A helical minibinder against a YhcG N-terminal domain-containing protein

The surface that the binder covers on its target, a YhcG N-terminal domain-containing protein, is built from several helices and their adjoining loops. It offers a patch of leucines and aromatic rings, a stretch of serines and threonines, and a number of charged side chains, most of them basic.

Target sequence: MKSQNVQAAATATRLVGDIRTLIVEARAGLASTLNSALTTLYWSIGRRIHAEVLQGERAGYGEQIVATLARQLEADHGRGFGAKNLRHMLRFGEVFEVEEIVYALSRQLSWTHLRSLIYIDDPLKREFYLEMCRSESWSTRTLQGRLDSMLFERTALSRQPDALLATELATLRDQGVLSVV

Starting binder sequence: MTREEREEDEAEAAYHAAMARNQEALKRIERRGGPPTPEDRRELRRLVRRFLEAHERFMEASERVEEAR

The binder has 69 residues and two helices. Its first helix runs from target R141 past T140 and S110 to N35 and L34. The second returns from target L34 over Y42, W111 and T112 and reaches R79, K84 and R115. All structures and outcomes here come from computed predictions, not from measurement. Each step is compared with the baseline, the best design up to that point, and every substitution is in the binder.

Carrying E8T/E63Q, the binder of step 1 is predicted to bind worse than the baseline. In the first helix, E8 hydrogen-bonds to target T140, which the shorter threonine hardly reaches. In the second, Q63 still rests against target K84 but lacks the glutamate's salt bridge to R115, which gains a hydrogen bond from binder S62. Removing a charge beside these basic residues is a plausible cost, although the two substitutions are not separated.

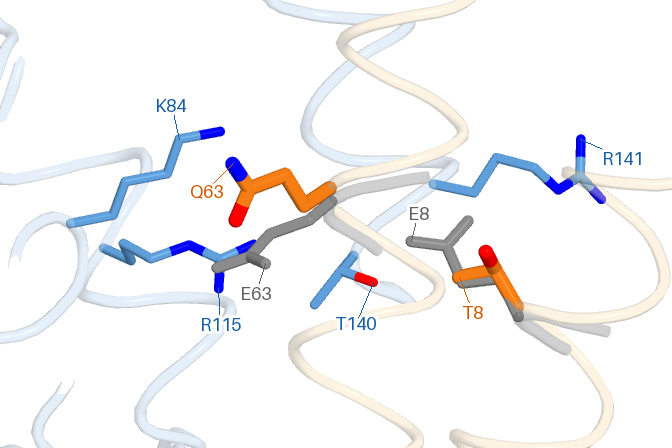
E8T/E63Q is shown with target K84, R115, T140 and R141, with old side chains in gray, new ones in orange and target residues in blue. Only one of the repeated predictions is pictured each time, with dashes for its possible hydrogen bonds; the text counts only contacts that most of the models share.

In step 2, the D9E/F58L form is expected to grip the target far less tightly. In the baseline, D9 of the first helix forms a salt bridge with target R141, and F58 of the second lies against target T112 and T140. The variant has no reliable modelled placement. A longer acid may misalign the charge pair, or leucine may cover the threonines less well than a flat ring.

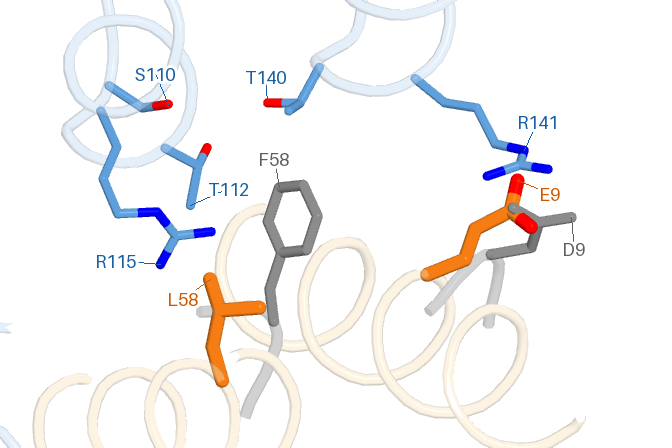
D9E/F58L is shown with target S110, T112, R115, T140 and R141.

With E8H/M59Q in step 3, the modelled interaction is severely undermined. The substitutions replace the acid that bonds to target T140 and the second-helix methionine that leans on target N85. A polar amide may be a poor stand-in for methionine's flexible, nonpolar chain, but the complex is too uncertain to reveal new contacts, and neither change can be blamed alone.

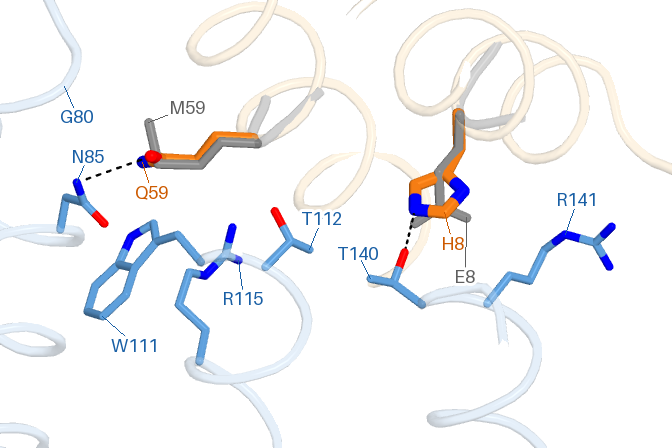
E8H/M59Q is shown with target N85, W111, R115 and T140.

Per the model, binding after E56N/F58Y in step 4 moves downward. Position 56, in the second helix, only grazes target R79 and G80 with either side chain. Y58 stays against target T112 but now hydrogen-bonds to T140 where phenylalanine packed, and binder E12 loses its bond to the T140 backbone. The added hydroxyl may therefore disturb an existing polar arrangement, though E56N could also contribute.

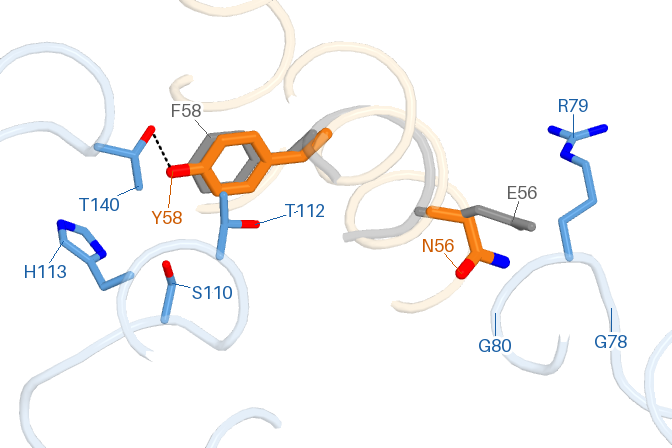
E56N/F58Y is shown with target R79, G80, T112 and T140.

Predicted affinity for the D9Q variant of step 5 goes down sharply. A neutral amide cannot reproduce the salt bridge from D9 to target R141, and the binder can no longer be placed with confidence. Because this substitution comes alone, it points to the short acid at position 9 as an anchor, a reading also consistent with step 2.

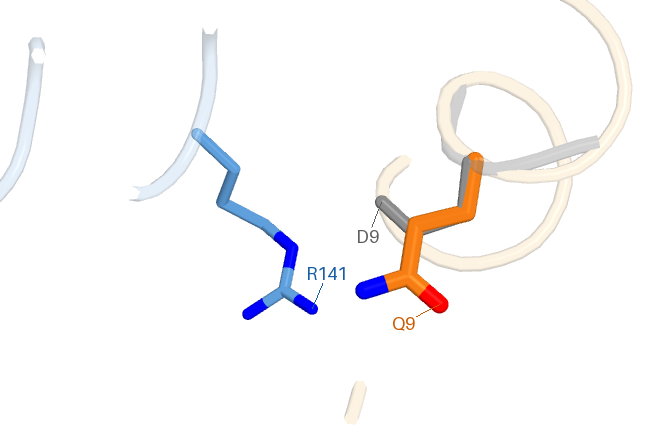
D9Q is shown beside target R141, with the variant laid onto the earlier design's pose.

For V48M/F58K in step 6, the prediction is greatly weakened binding. V48, in the second helix, touches target L34 in the baseline, while F58 covers target T112 and T140, and no dependable arrangement emerges for their replacements. Lysine removes a ring and brings positive charge toward an already basic surface. Every change at position 58 so far accompanies a loss, which suggests a preference for phenylalanine, but each comes with a second substitution.

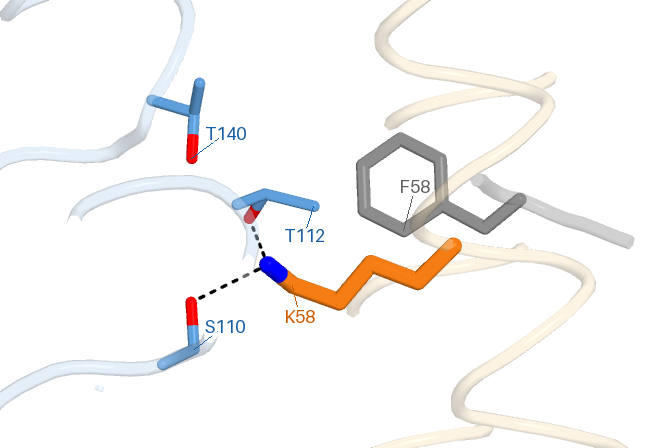
F58K is shown with target S110, T112 and T140.

Carrying H16W, the binder of step 7 is predicted to bind better than the baseline. The first-helix histidine has no lasting contact with the target, whereas tryptophan settles against target N35, L109 and S110. Its broad indole ring probably fills space that histidine leaves open. Binder M19 and Q23 also come to rest on target T33, while binder F51 gives up its contact with N35. H16W enters the baseline.

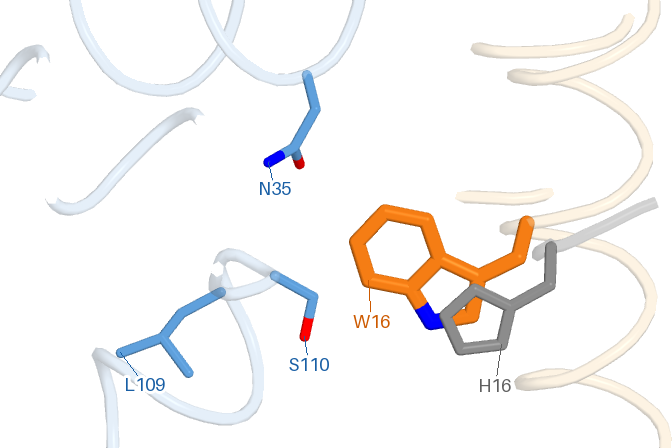
H16W is shown with target N35, L109 and S110.

In step 8, the L26I form is expected to grip the target about as tightly as the baseline. Leucine at this first-helix position only brushes target A31, and isoleucine is similarly marginal against target L30. Exchanging similar nonpolar side chains at the rim seems to matter little, and L26 is retained.

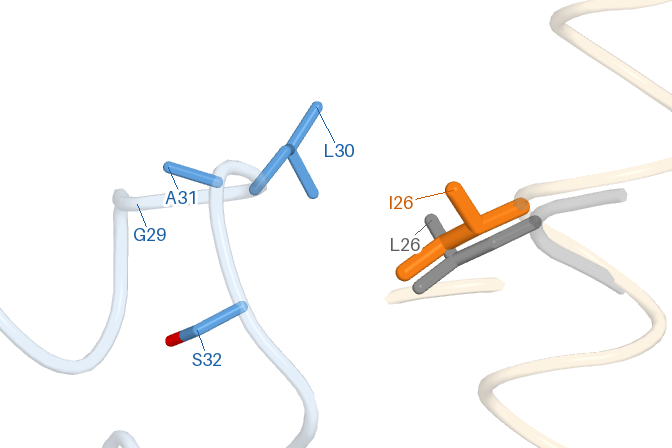
L26I is shown with target G29, L30, A31 and S32.

Due to M19F in step 9, the computed interaction is badly undermined. Methionine, one helical turn from W16, lies on target T33. Phenylalanine lies on target N35 instead, and W16 loses its own contact with that residue. The rigid ring appears to compete with the tryptophan for the same surface, whereas methionine can bend to fit beside it. M19 stays.

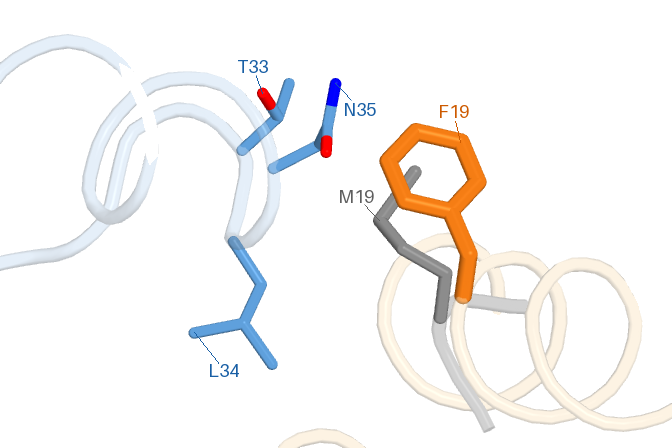
M19F is shown with target T33, L34 and N35.

Modelled binding after E12Q in step 10 moves downward. From the first helix, E12 fits against target S139 and T140 and hydrogen-bonds to both the backbone and the side chain of T140. Glutamine keeps the S139 contact and the backbone bond but loses the rest. As the two residues are nearly equal in size, the likely difference is the carboxylate, both of whose oxygens can accept hydrogen bonds.

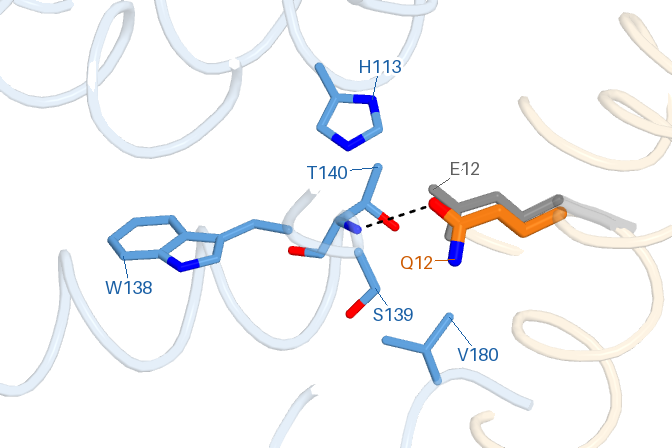
E12Q is shown with target H113, W138, S139 and T140.

Predicted affinity for the R41I/R45F variant of step 11 goes down steeply. Neither second-helix arginine holds a steady contact with the target, and the variant yields no trustworthy complex, so the contacts do not explain the result. Replacing charged residues with nonpolar ones might affect the binder's own fold, but that is conjecture.

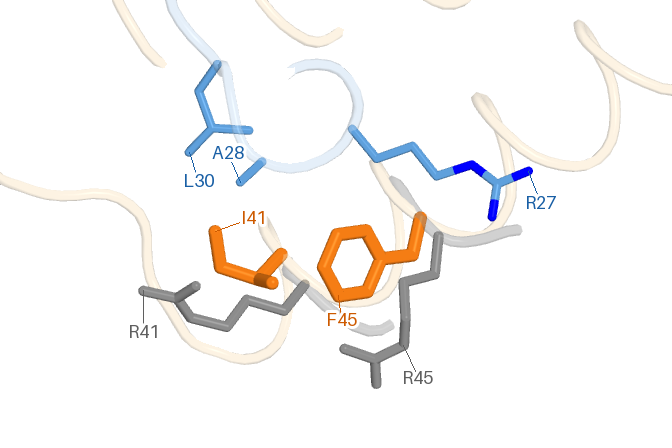
R41I/R45F is shown with target R27, A28 and L30.

For E8L in step 12, the prediction is improved binding. Position 8 gives up its hydrogen bond to target T140 and instead lies against target R141, while binder F58 gains contact with target S110. Leucine plausibly suits the nonpolar stem of the arginine, whose charged tip pairs with binder D9. The old hydrogen bond is evidently replaceable, so its loss alone is an unlikely explanation for steps 1 and 3. E8L joins H16W in the baseline.

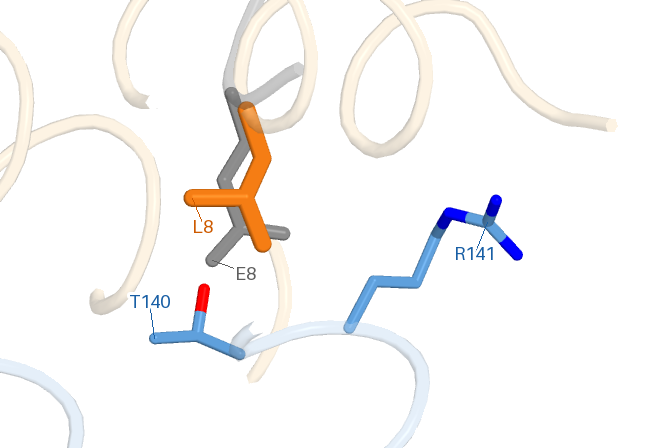
E8L is shown with target T140 and R141.

Carrying N22H/E63D, the binder of step 13 is predicted to bind better than the baseline. H22, in the first helix, touches target L34 as the asparagine does. D63 preserves the glutamate's salt bridge to target R115 and adds one to K84, suggesting that the shorter acid sits well between the two bases. That is the more visible change, but credit belongs to the pair, and both substitutions are carried forward.

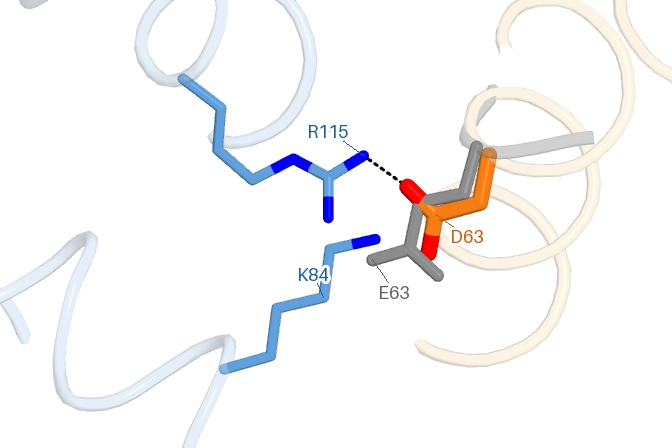
E63D is shown with target K84 and R115.

In step 14, the E12M form is expected to grip the target far less tightly. Methionine still touches target S139, but the packing and hydrogen bonds with T140 disappear and the binder shifts on the target. Together with the milder loss for glutamine, which keeps part of the bonding, this suggests that the polar contacts of E12 hold the first helix in register.

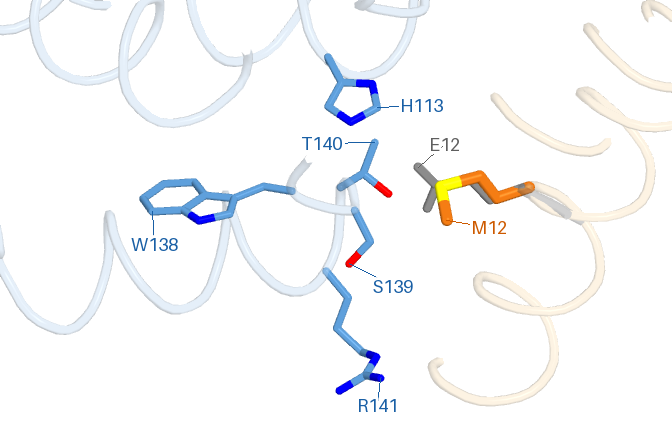
E12M is shown with target W138, S139, T140 and R141.

Due to H55D in step 15, the modelled interaction is undermined. H55, in the second helix, nestles among target L38, Y42 and W111 and hydrogen-bonds to Y42. Aspartate keeps that bond and the L38 contact but no longer packs against either aromatic ring. The site seems to reward a ring as well as a polar atom, and a small charged group is a poor match for such nonpolar neighbours.

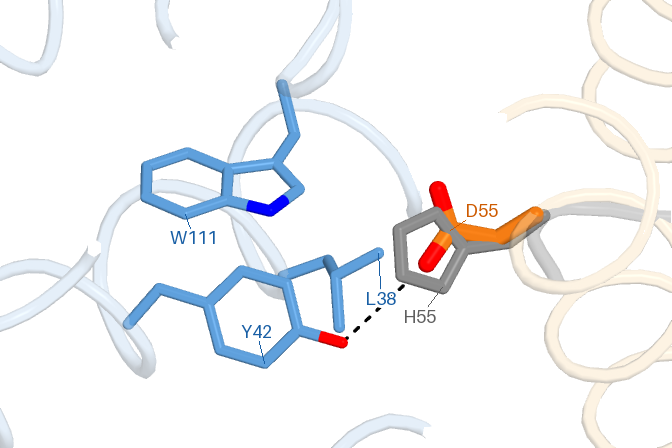
H55D is shown with target L38, Y42 and W111.

Per the model, binding after E56M in step 16 moves neither clearly up nor down. Glutamate touches target R79 and hydrogen-bonds to its backbone, while methionine lies along R79 and G80 without that bond. Elsewhere, binder M59 gains contact with target N85, and binder E66 with target Q144. The added packing may offset the lost bond, and the baseline keeps E56.

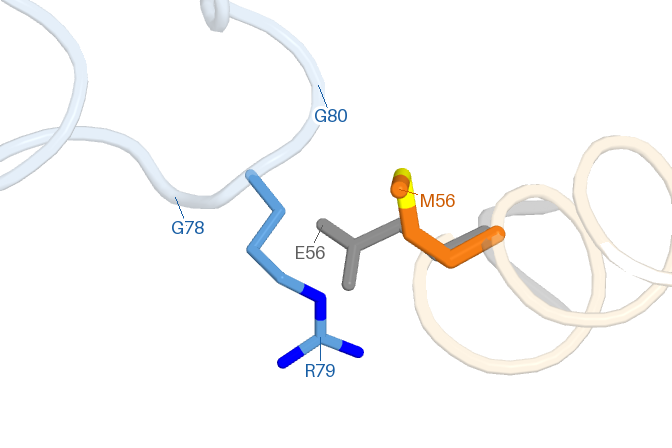
E56M is shown with target G78, R79 and G80.

Predicted affinity for the F51I variant of step 17 goes down. From the second helix, phenylalanine spans target L34 and L38, whereas the smaller, branched isoleucine reaches only L34. The first helix is affected too: binder Y15 loses target S110, H22 loses L34, and M19 moves from T33 to L34. The ring probably helps seat both helices on this patch, and F51 is retained.

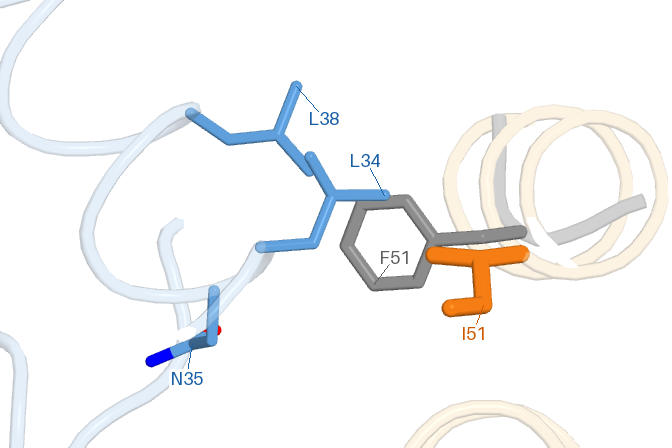
F51I is shown with target L34, N35 and L38.

The best design overall is that of step 13, which carries E8L/H16W/N22H/E63D. It is predicted to bind far better than the starting design, and its interface is modelled with confidence.

Final binder sequence: MTREERELDEAEAAYWAAMARHQEALKRIERRGGPPTPEDRRELRRLVRRFLEAHERFMEASDRVEEAR

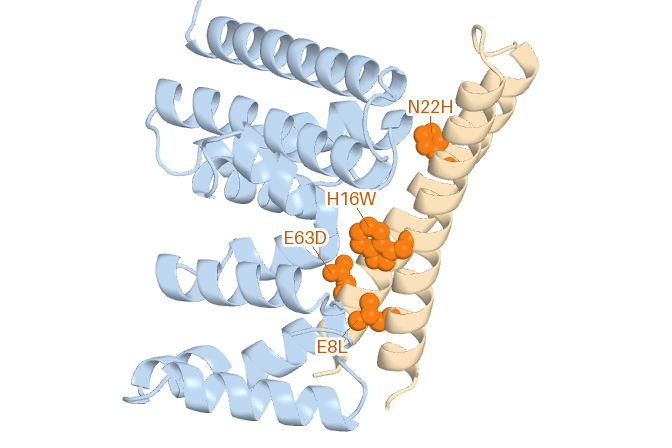
The whole final complex is shown with the target in pale blue, the binder in pale orange and the side chains that differ from the start as orange spheres.

Against this target, the predictions favor precisely placed acids. The clearest cases are binder D9, paired with target R141, and binder E12, bonded to target T140, since neutral replacements at either position lower predicted binding. Aspartate at 63, between target K84 and R115, is favored in combination with H22. Binder E60 and R69 form salt bridges with target R79 and D148, respectively, but their importance is untested.

The predictions also favor fitted packing around those acids: leucine at 8 along target R141, tryptophan at 16 over N35, L109 and S110, flexible methionine at 19 beside it, phenylalanine at 51 across L34 and L38, and histidine at 55 against Y42 and W111. Phenylalanine at 58 and methionine at 59 are worth keeping, on the weaker evidence of paired substitutions, while positions 26 and 56 tolerate the changes tried. The predictions argue against neutralizing the anchoring acids, shrinking the interface rings, crowding W16 with a second ring at 19, or making binder R41 and R45 both nonpolar merely because they lack steady contact with the target.